Designing a nanobody against the toxin RelE

The site on RelE, a toxin from Clostridia, posed a problem of mixed chemistry. Leucines, valines and a tryptophan offered nonpolar surface, but they lay among lysines, arginines and acidic residues on a face built from helices and a strand. Covering nonpolar surface is generally favorable, whereas stripping water from a charged group is costly unless a polar partner takes its place. A binder here had to manage both within one footprint.

The target sequence, possibly one domain of the toxin: MRWTVKWFPEAVDNLENLDKSERKKVLKAALKLETDPLRYGKPLGEKLGLDLVGLRKINIQRYRLIYLPKEETVFVAVVAVGKREGLRVYKTAAKRIAEYRELTNNELKKLAGLLK

The starting nanobody (VHH): EVQLVESGGGLVQPGGSLRLSCAASGFTFGVFAMSWVRQAPGKGLEWVATISSRGGSTYYVDSVKGRFTISRDNAKKSLYLQMNSLRAEDTAVYYCARSLSAGPGSNPLEDIDHRGQGTLVTVSS

Predicted complex (target, then binder):
């Protein structure tokens, strides 16, 4: 089964701010989400004092790629990319998701698909 | 499934122009750098040009600088190559390619993970 992977616009901005070497590593990891996003990454939850339920992460050296899989539509949204520096990337992901959880599913899909 | 479909090749006289197009599907186009590569008859694959994911940076092999222009339209998921002042040495199959990175440095061909079927450009009198 092949999953459709889309990126939040802010996550694309995160990716573009990486240097060439780090960007390549993050993109390679993100491509694996097309095949097995529920197995490949690690789940996040209500740990660290943040609501990260439903989110998962991939570790890429010092970087974290935070994503939301939606099984019912075979869809993955990449929410954030950032260095593991304390809780910063997780706080960023929680903020982005909180804003979008107030949207309908249609509105969220449109935002996640802006870069198509 | 990643698909890259090239078009716009053909027979053209030296000094002429062609515009190649590439339609992309099956991936998030605006996240990847894109390249054109070519293969002349009896030769290996040669990198021609790369454009960054948002189009802000472009890179060219020296032999085409000033003559070729790479561009993209992320809304249409399309990549383009405008080829002006064509020469016999530009005769090749041209491939649209997805790149994991953009920029100078190491071998640009190593950054390519998918390419299309190609479109033939023949420059001849």
């Amino acid at each position: 089964m092949r999953w459709t992977v889309k990126w939040f616009p802010e996550a694309v901005d995160n990716l573009e701010n990486l240097d060439k070497s780090e960007r390549k590593k993050v993109l390679k990891a993100a491509l694996k989400l097309e095949t097995d996003p529920l197995r490949y990454g690690k789940p996040l939850g209500e740990k660290l004092g943040l609501d990260l339920v439903g989110l998962r992460k991939i570790n890429i050296q010092r970087y974290r790629l935070i994503y939301l899989p939606k099984e019912e539509t075979v869809f993955v949204a990449v929410v954030a990319v950032g260095k593991r520096e304390g809780l910063r990337v997780y706080k960023t992901a929680a903020k982005r998701i909180a804003e979008y959880r107030e949207l309908t599913n249609n509105e969220l899909k449109k935002l996640a698909g802006l870069l198509k | 499934e990643v698909q890259l479909v090239e078009s716009g090749g053909g027979l053209v006289q030296p000094g002429g122009s062609l515009r190649l197009s590439c339609a992309a599907s099956g991936f998030t186009f605006g996240v990847f750098a894109m390249s054109w590569v070519r293969q002349a008859p009896g030769k290996g694959l040669e990198w021609v040009a790369t454009i960054s994911s948002r189009g802000g940076s472009t890179y060219y092999v020296d032999s085409v600088k000033g003559r070729f222009t790479i561009s993209r339209d992320n809304a249409k998921k399309s990549l383009y190559l405008q080829m002006n002042s064509l020469r016999a040495e530009d005769t090749a199959v041209y491939y649209c390619a997805r790149s994991l990175s953009a920029g100078p440095g190491s071998n640009p061909l190593e950054d390519i993970d998918h390419r299309g079927q190609g479109t033939l450009v023949t420059v001849s009198s």

All structures here were generated computationally, and the effects on binding were predicted from them rather than measured. Residues are numbered sequentially along each chain, not by an antibody scheme.

In the starting model, the nanobody's CDR1 loop covered the nonpolar part of the site, with Thr28 and Val31 against target Trp7 and Phe32 against target Leu27 and Leu31. In CDR2, Ser53 hydrogen-bonded to target Glu16 and Arg23, while Arg54 formed salt bridges with target Asp13 and Glu16. CDR3 lay along the target's helical Lys20, Lys24 and Lys28. Each round applied edits to the best nanobody so far, called the working design.

1. F32L+R98S was predicted to be very harmful. Phe32 in CDR1 had rested on target Leu27 and Leu31, while Arg98 in CDR3 had only grazed Leu31. The variant could not be placed reliably on the target, so there were no new contacts to read. Leucine preserves nonpolar character but lacks the broad, flat ring of phenylalanine, and it may have covered the target's leucines less well. Because the arginine went at the same time, neither edit could be blamed individually. The starting sequence remained the working design.

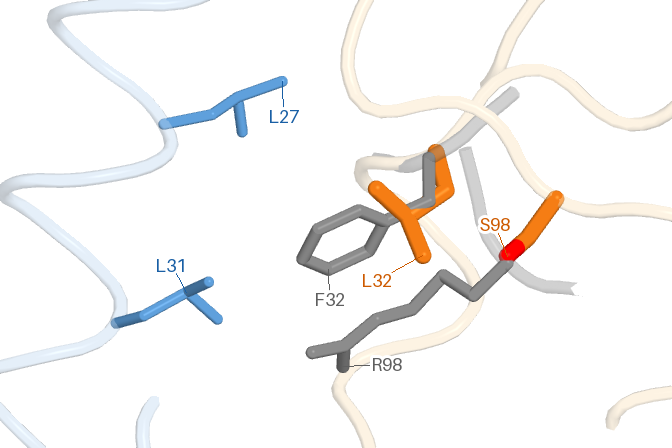
The F32L+R98S edits near target Leu27 and Leu31, with old side chains in gray, new ones in orange and target residues in blue. Only one of the repeated predictions is pictured each time, with dashes for its possible hydrogen bonds; the text follows the consensus of the predictions, so the two can differ.

2. L100I, in CDR3, gave a large predicted loss and was discarded. The nanobody's Leu100 had lain against target Lys24 and Lys28, whose long hydrocarbon stems make reasonable packing surfaces. With isoleucine, the modelling found no convincing bound arrangement. The two side chains are isomers, but isoleucine branches closer to the backbone, so a plausible inference is that its shape fitted poorly in the interface as it then stood.

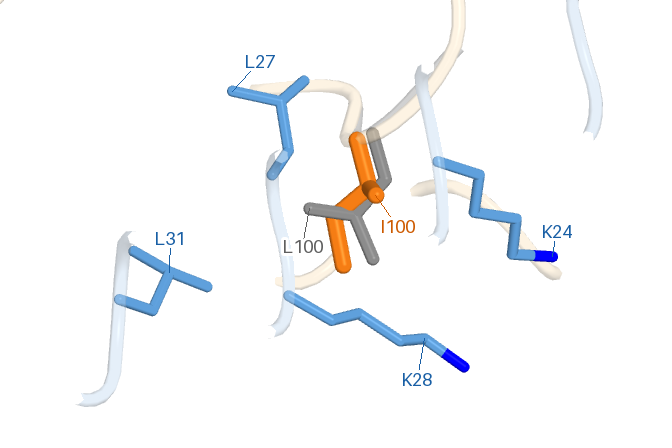
The L100I edit with target Lys24, Leu27, Lys28 and Leu31.

3. S101D was predicted to boost binding. Ser101 in CDR3 had touched target Lys20, and the aspartate reached both Lys20 and Lys24. A negative charge beside these lysines was probably favorable, although no salt bridge appeared in this model. Elsewhere, nanobody Leu100 picked up target Leu27, nanobody Asp113 met target Leu31, and the hydrogen bond from nanobody Thr28 moved from the backbone of target Val5 to that of Trp7. Some of the benefit may therefore have come from a wider resettling of the interface. Asp101 entered the working design.

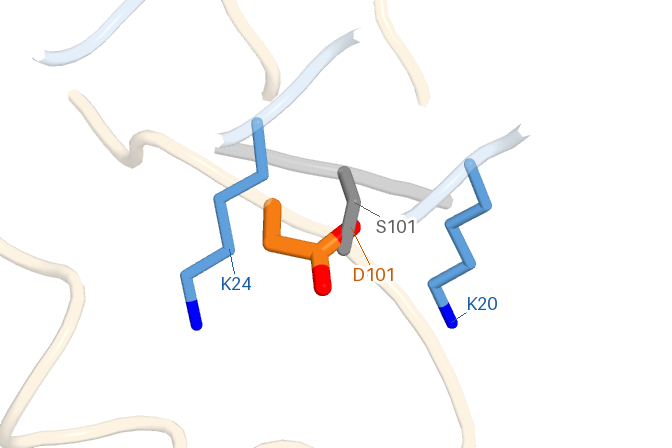
The S101D edit beside target Lys20 and Lys24.

4. With R54N+R98M, predicted binding was much weaker. In the working design, Arg54 of CDR2 formed a salt bridge with target Glu16, and Arg98 of CDR3 now formed one with target Glu34. Neither asparagine nor methionine carries a charge, and the variant had no dependable placement. The loss of these charge pairs was a likely cause, though the cost could not be divided between them. Both arginines stayed.

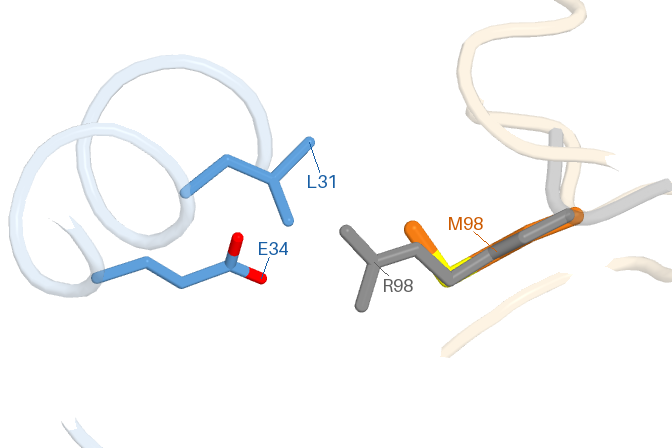
The R98M edit near target Leu31 and Glu34.

5. S53N, in CDR2, was predicted to be beneficial. By this stage Ser53 made only glancing contact with target Glu16 and Arg23, its hydrogen-bond partners in the starting model. Asparagine restored a hydrogen bond to Glu16, presumably because its amide could reach farther toward the carboxylate than the short serine hydroxyl. Nanobody Val31 lost contact with target Leu15, but the balance was favorable and Asn53 was carried forward.

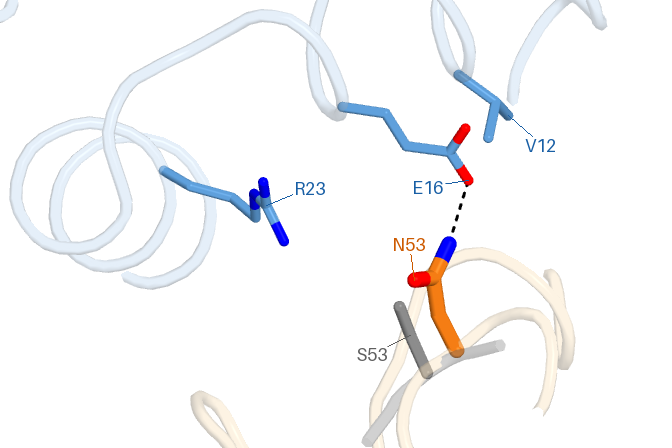
The S53N edit with target Val12, Glu16 and Arg23.

6. F27Y+D101T was predicted to be neutral. At position 27 in CDR1, either aromatic ring merely brushed target Val5, Lys6 and Glu34. In CDR3, Asp101 had by now formed a salt bridge with target Lys20, which threonine gave up while still lying against Lys20 and Lys24. Meanwhile, nanobody Leu100 gained contact with target Lys24, and the backbone of nanobody Pro104 hydrogen-bonded to Lys20. These additions may have offset the lost charge pair. The working design was left as it was.

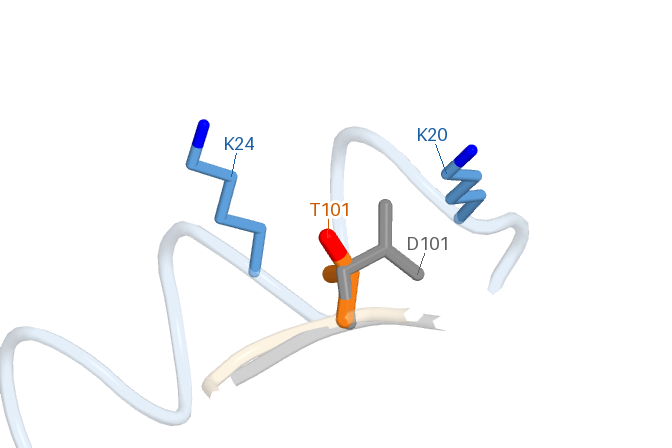
The D101T edit beside target Lys20 and Lys24.

7. V31I+D101L was predicted to diminish binding sharply. In CDR1, isoleucine kept valine's contacts with target Trp7 and Val12 and extended to Leu15 and Leu27. In CDR3, leucine lay against target Lys20 and Lys24 but could not replace the aspartate's salt bridge. The hydrogen bonds from nanobody Thr28 to the target Trp7 backbone and from nanobody Asn53 to target Glu16 also disappeared. The extra nonpolar contact apparently failed to pay for these polar losses, though either edit could have caused the disturbance. Neither was kept.

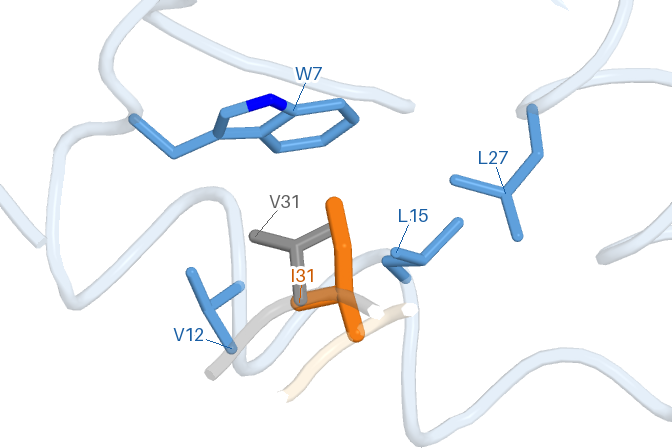
The V31I edit among target Trp7, Val12, Leu15 and Leu27.

8. R54T+A102S was predicted to be strongly deleterious. Arg54 in CDR2 had both packed against target Glu16 and paired with its charge, while the backbone of Ala102 in CDR3 had hydrogen-bonded to target Lys20. No trustworthy complex emerged for the variant. Serine can in principle make the same backbone bond, whereas short, neutral threonine cannot mimic arginine, so suspicion fell on position 54, without proof. The working design was unchanged.

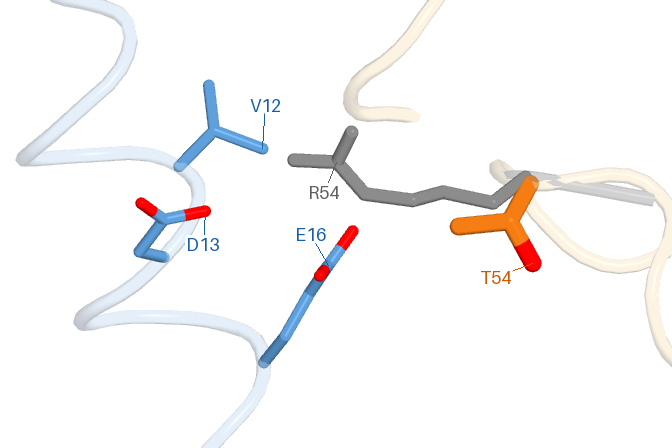
The R54T edit, with the variant overlaid on the earlier design's pose, near target Val12, Asp13 and Glu16.

9. D111Y, in CDR3, brought a predicted loss. Asp111 had formed a salt bridge with target Lys24. Tyrosine still engaged that lysine, through a hydrogen bond and packing, but it offered no opposing charge. Since this edit was made alone, it suggested fairly directly that a carboxylate suited this lysine-rich surface better than a large neutral ring. The aspartate was retained.

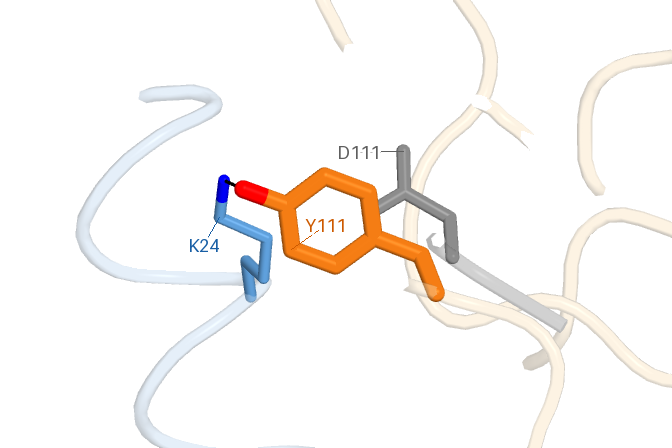
The D111Y edit next to target Lys24.

10. G26L+L100I was predicted to be helpful. In CDR1, Gly26 had skimmed target Thr4 and Val5, and leucine only skimmed Thr4. In CDR3, Leu100 had contacted target Leu27, Lys28 and Leu31; isoleucine kept these and added Lys24, while neighboring Asp101 gained a salt bridge to that same lysine. L100I alone had produced a large predicted loss in round 2, so its effect seemed to depend on context. Asp101, Asn53 or the accompanying Leu26 might have made the difference, and the comparison could not say which. Both edits joined the working design.

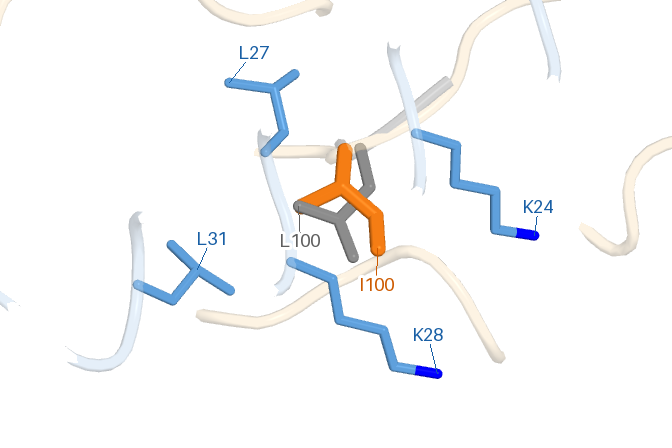
The L100I edit against target Lys24, Leu27, Lys28 and Leu31.

11. Predicted binding was weaker with R54K+D111Y. Lysine at CDR2 position 54 stayed against target Glu16 but lacked the arginine's salt bridge. Tyrosine at CDR3 position 111 hardly reached target Lys24, the aspartate's former charge partner. Nanobody Val31 gained contact with target Leu15, while nanobody Ile100 lost target Leu27. The result agreed with round 9, where D111Y alone was unfavorable, so it said little about the lysine itself. The pair was dropped.

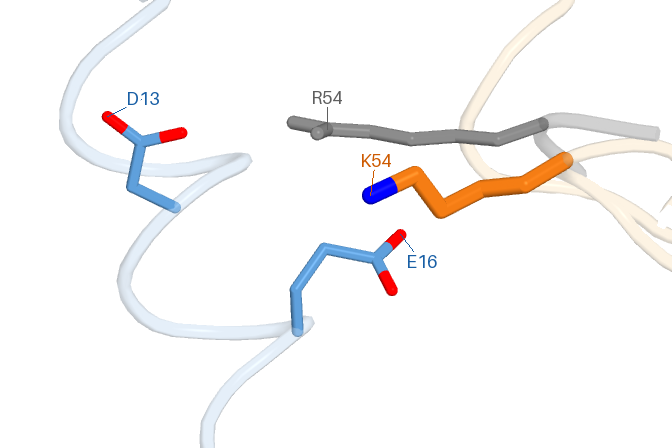
The R54K edit near target Asp13 and Glu16.

12. R54M+S106N was predicted to be harmful and was set aside. Methionine offered much of arginine's length without its charge, and the CDR2 salt bridge to target Glu16 gave way to a faint contact. Position 106 in CDR3 had no lasting contact with the target as either serine or asparagine. The missing charge was the more likely explanation, though an indirect effect of Asn106 remained possible. A new contact between nanobody Val31 and target Leu27 did not make up the difference.

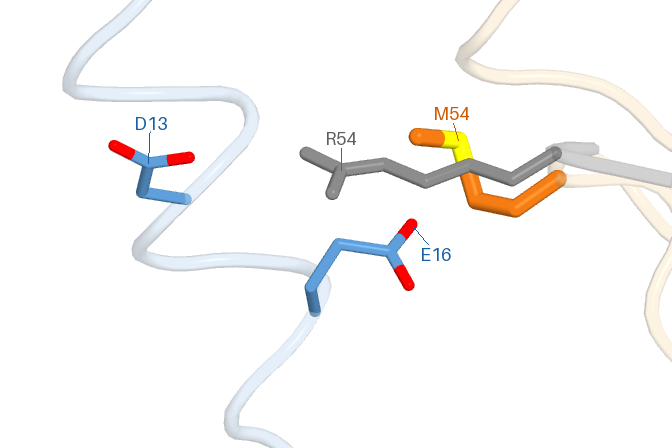
The R54M edit near target Asp13 and Glu16.

13. R54K on its own was predicted to be harmless, performing about as well as the working design. This time lysine preserved both the packing and the salt bridge with target Glu16, and nanobody Val31 gained contact with target Leu27. Set beside the unfavorable variants carrying asparagine, threonine or methionine here, this suggested that position 54 needed a long, positively charged side chain. It also pointed toward D111Y as the main liability in round 11. With no clear advantage to lysine, Arg54 stayed.

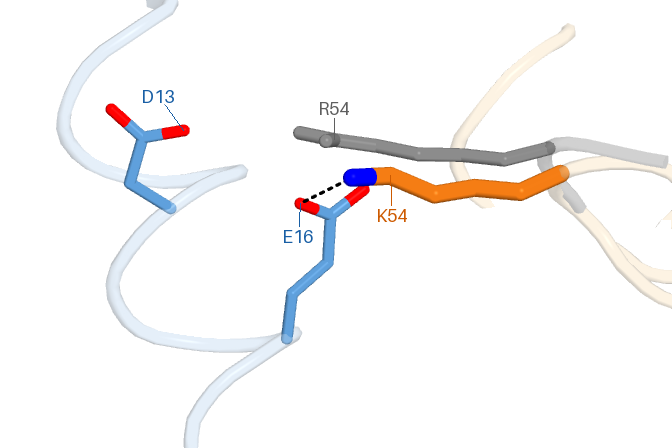
The R54K edit alongside target Asp13 and Glu16.

14. P108D, in CDR3, led to a large predicted loss. Neither the proline nor the aspartate made a consistent contact with the target, so the contacts did not explain the result. Proline restricts backbone geometry and may have helped hold the loop in shape, or the added charge may have been poorly tolerated there. The working design kept its proline.

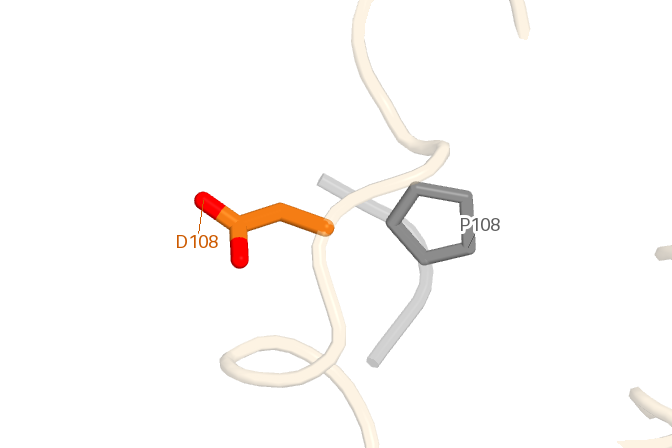
The P108D edit, with no target residue close enough to be drawn.

15. G30W left predicted binding essentially unchanged. Gly30 in CDR1 had been only marginally in touch with target Glu16, whereas tryptophan rested on target Val12. A new nonpolar contact was thus not enough to improve the prediction, perhaps because accommodating the bulky ring or giving up glycine's backbone freedom cost about as much as the packing returned. The edit was not adopted.

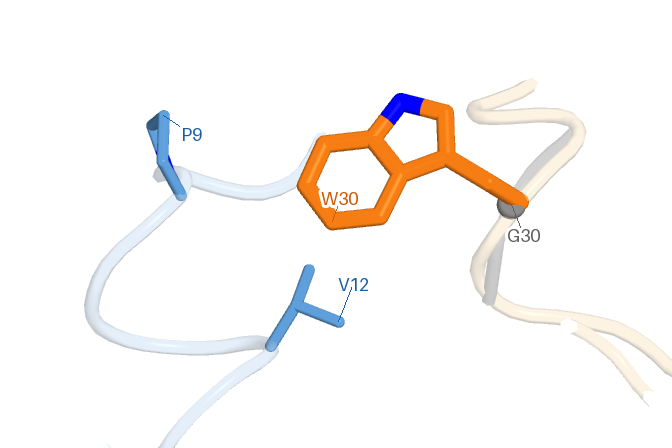
The G30W edit near target Pro9 and Val12.

16. G30L+A102Y produced a predicted gain. Leucine at CDR1 position 30 packed against target Val12, which neighboring Val31 ceased to contact. In CDR3, Ala102 no longer had a persistent target contact, whereas tyrosine lay against target Arg23. Aromatic rings generally pair well with arginine's long stem and flat, charged head. The neutral result with Trp30 made Tyr102 a tempting explanation, but leucine might simply have fitted better than tryptophan, and neither edit was tested alone. Both were kept.

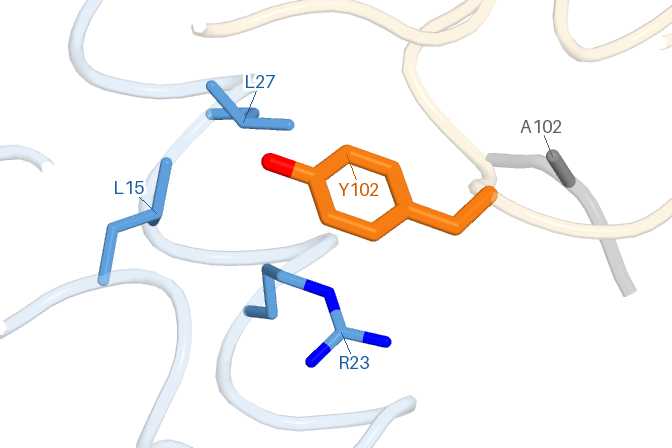
The A102Y edit with target Leu15, Arg23 and Leu27.

The best design overall was the one from round 16, carrying G26L+G30L+S53N+L100I+S101D+A102Y. Its predicted binding was far stronger than that of the starting nanobody, and its interface was modelled with confidence.

The final sequence: EVQLVESGGGLVQPGGSLRLSCAASLFTFLVFAMSWVRQAPGKGLEWVATISNRGGSTYYVDSVKGRFTISRDNAKKSLYLQMNSLRAEDTAVYYCARSIDYGPGSNPLEDIDHRGQGTLVTVSS

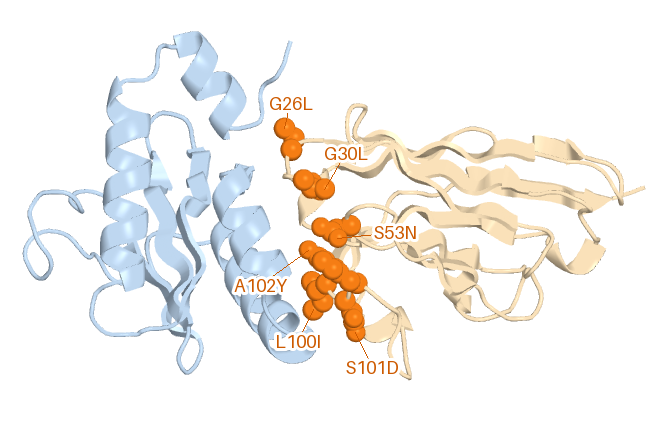
The whole final complex, with the target in pale blue, the nanobody in pale orange and side chains that differ from the start as orange spheres.

Overall, the predictions favored nonpolar packing accompanied by well-matched charges. On the nanobody, aromatic Phe32 and aliphatic Ile100 covered target Leu27 and Leu31, although isoleucine was favorable only in the later sequence context. Compact Val31 and Thr28 met target Trp7, with the threonine also hydrogen-bonding to its backbone. Aliphatic Leu30 and aromatic Tyr102 supplied packing against target Val12 and Arg23, respectively.

For the polar surface, the predictions favored a long cation at nanobody position 54 facing target Asp13 and Glu16, with a hydrogen-bonding amide beside it at 53. They also favored aspartates at 101 and 111 facing target Lys20 and Lys24, though a variant with Thr101 held level. Nanobody Arg98 paired with target Glu34 and looked worth preserving, although it was never edited alone. The changes to avoid, on these predictions, were removing the positive charge at 54 or 98, trading Asp111 for tyrosine, adding nonpolar bulk at the expense of polar contacts, and replacing Pro108 with aspartate, even though that proline had no steady contact with the target.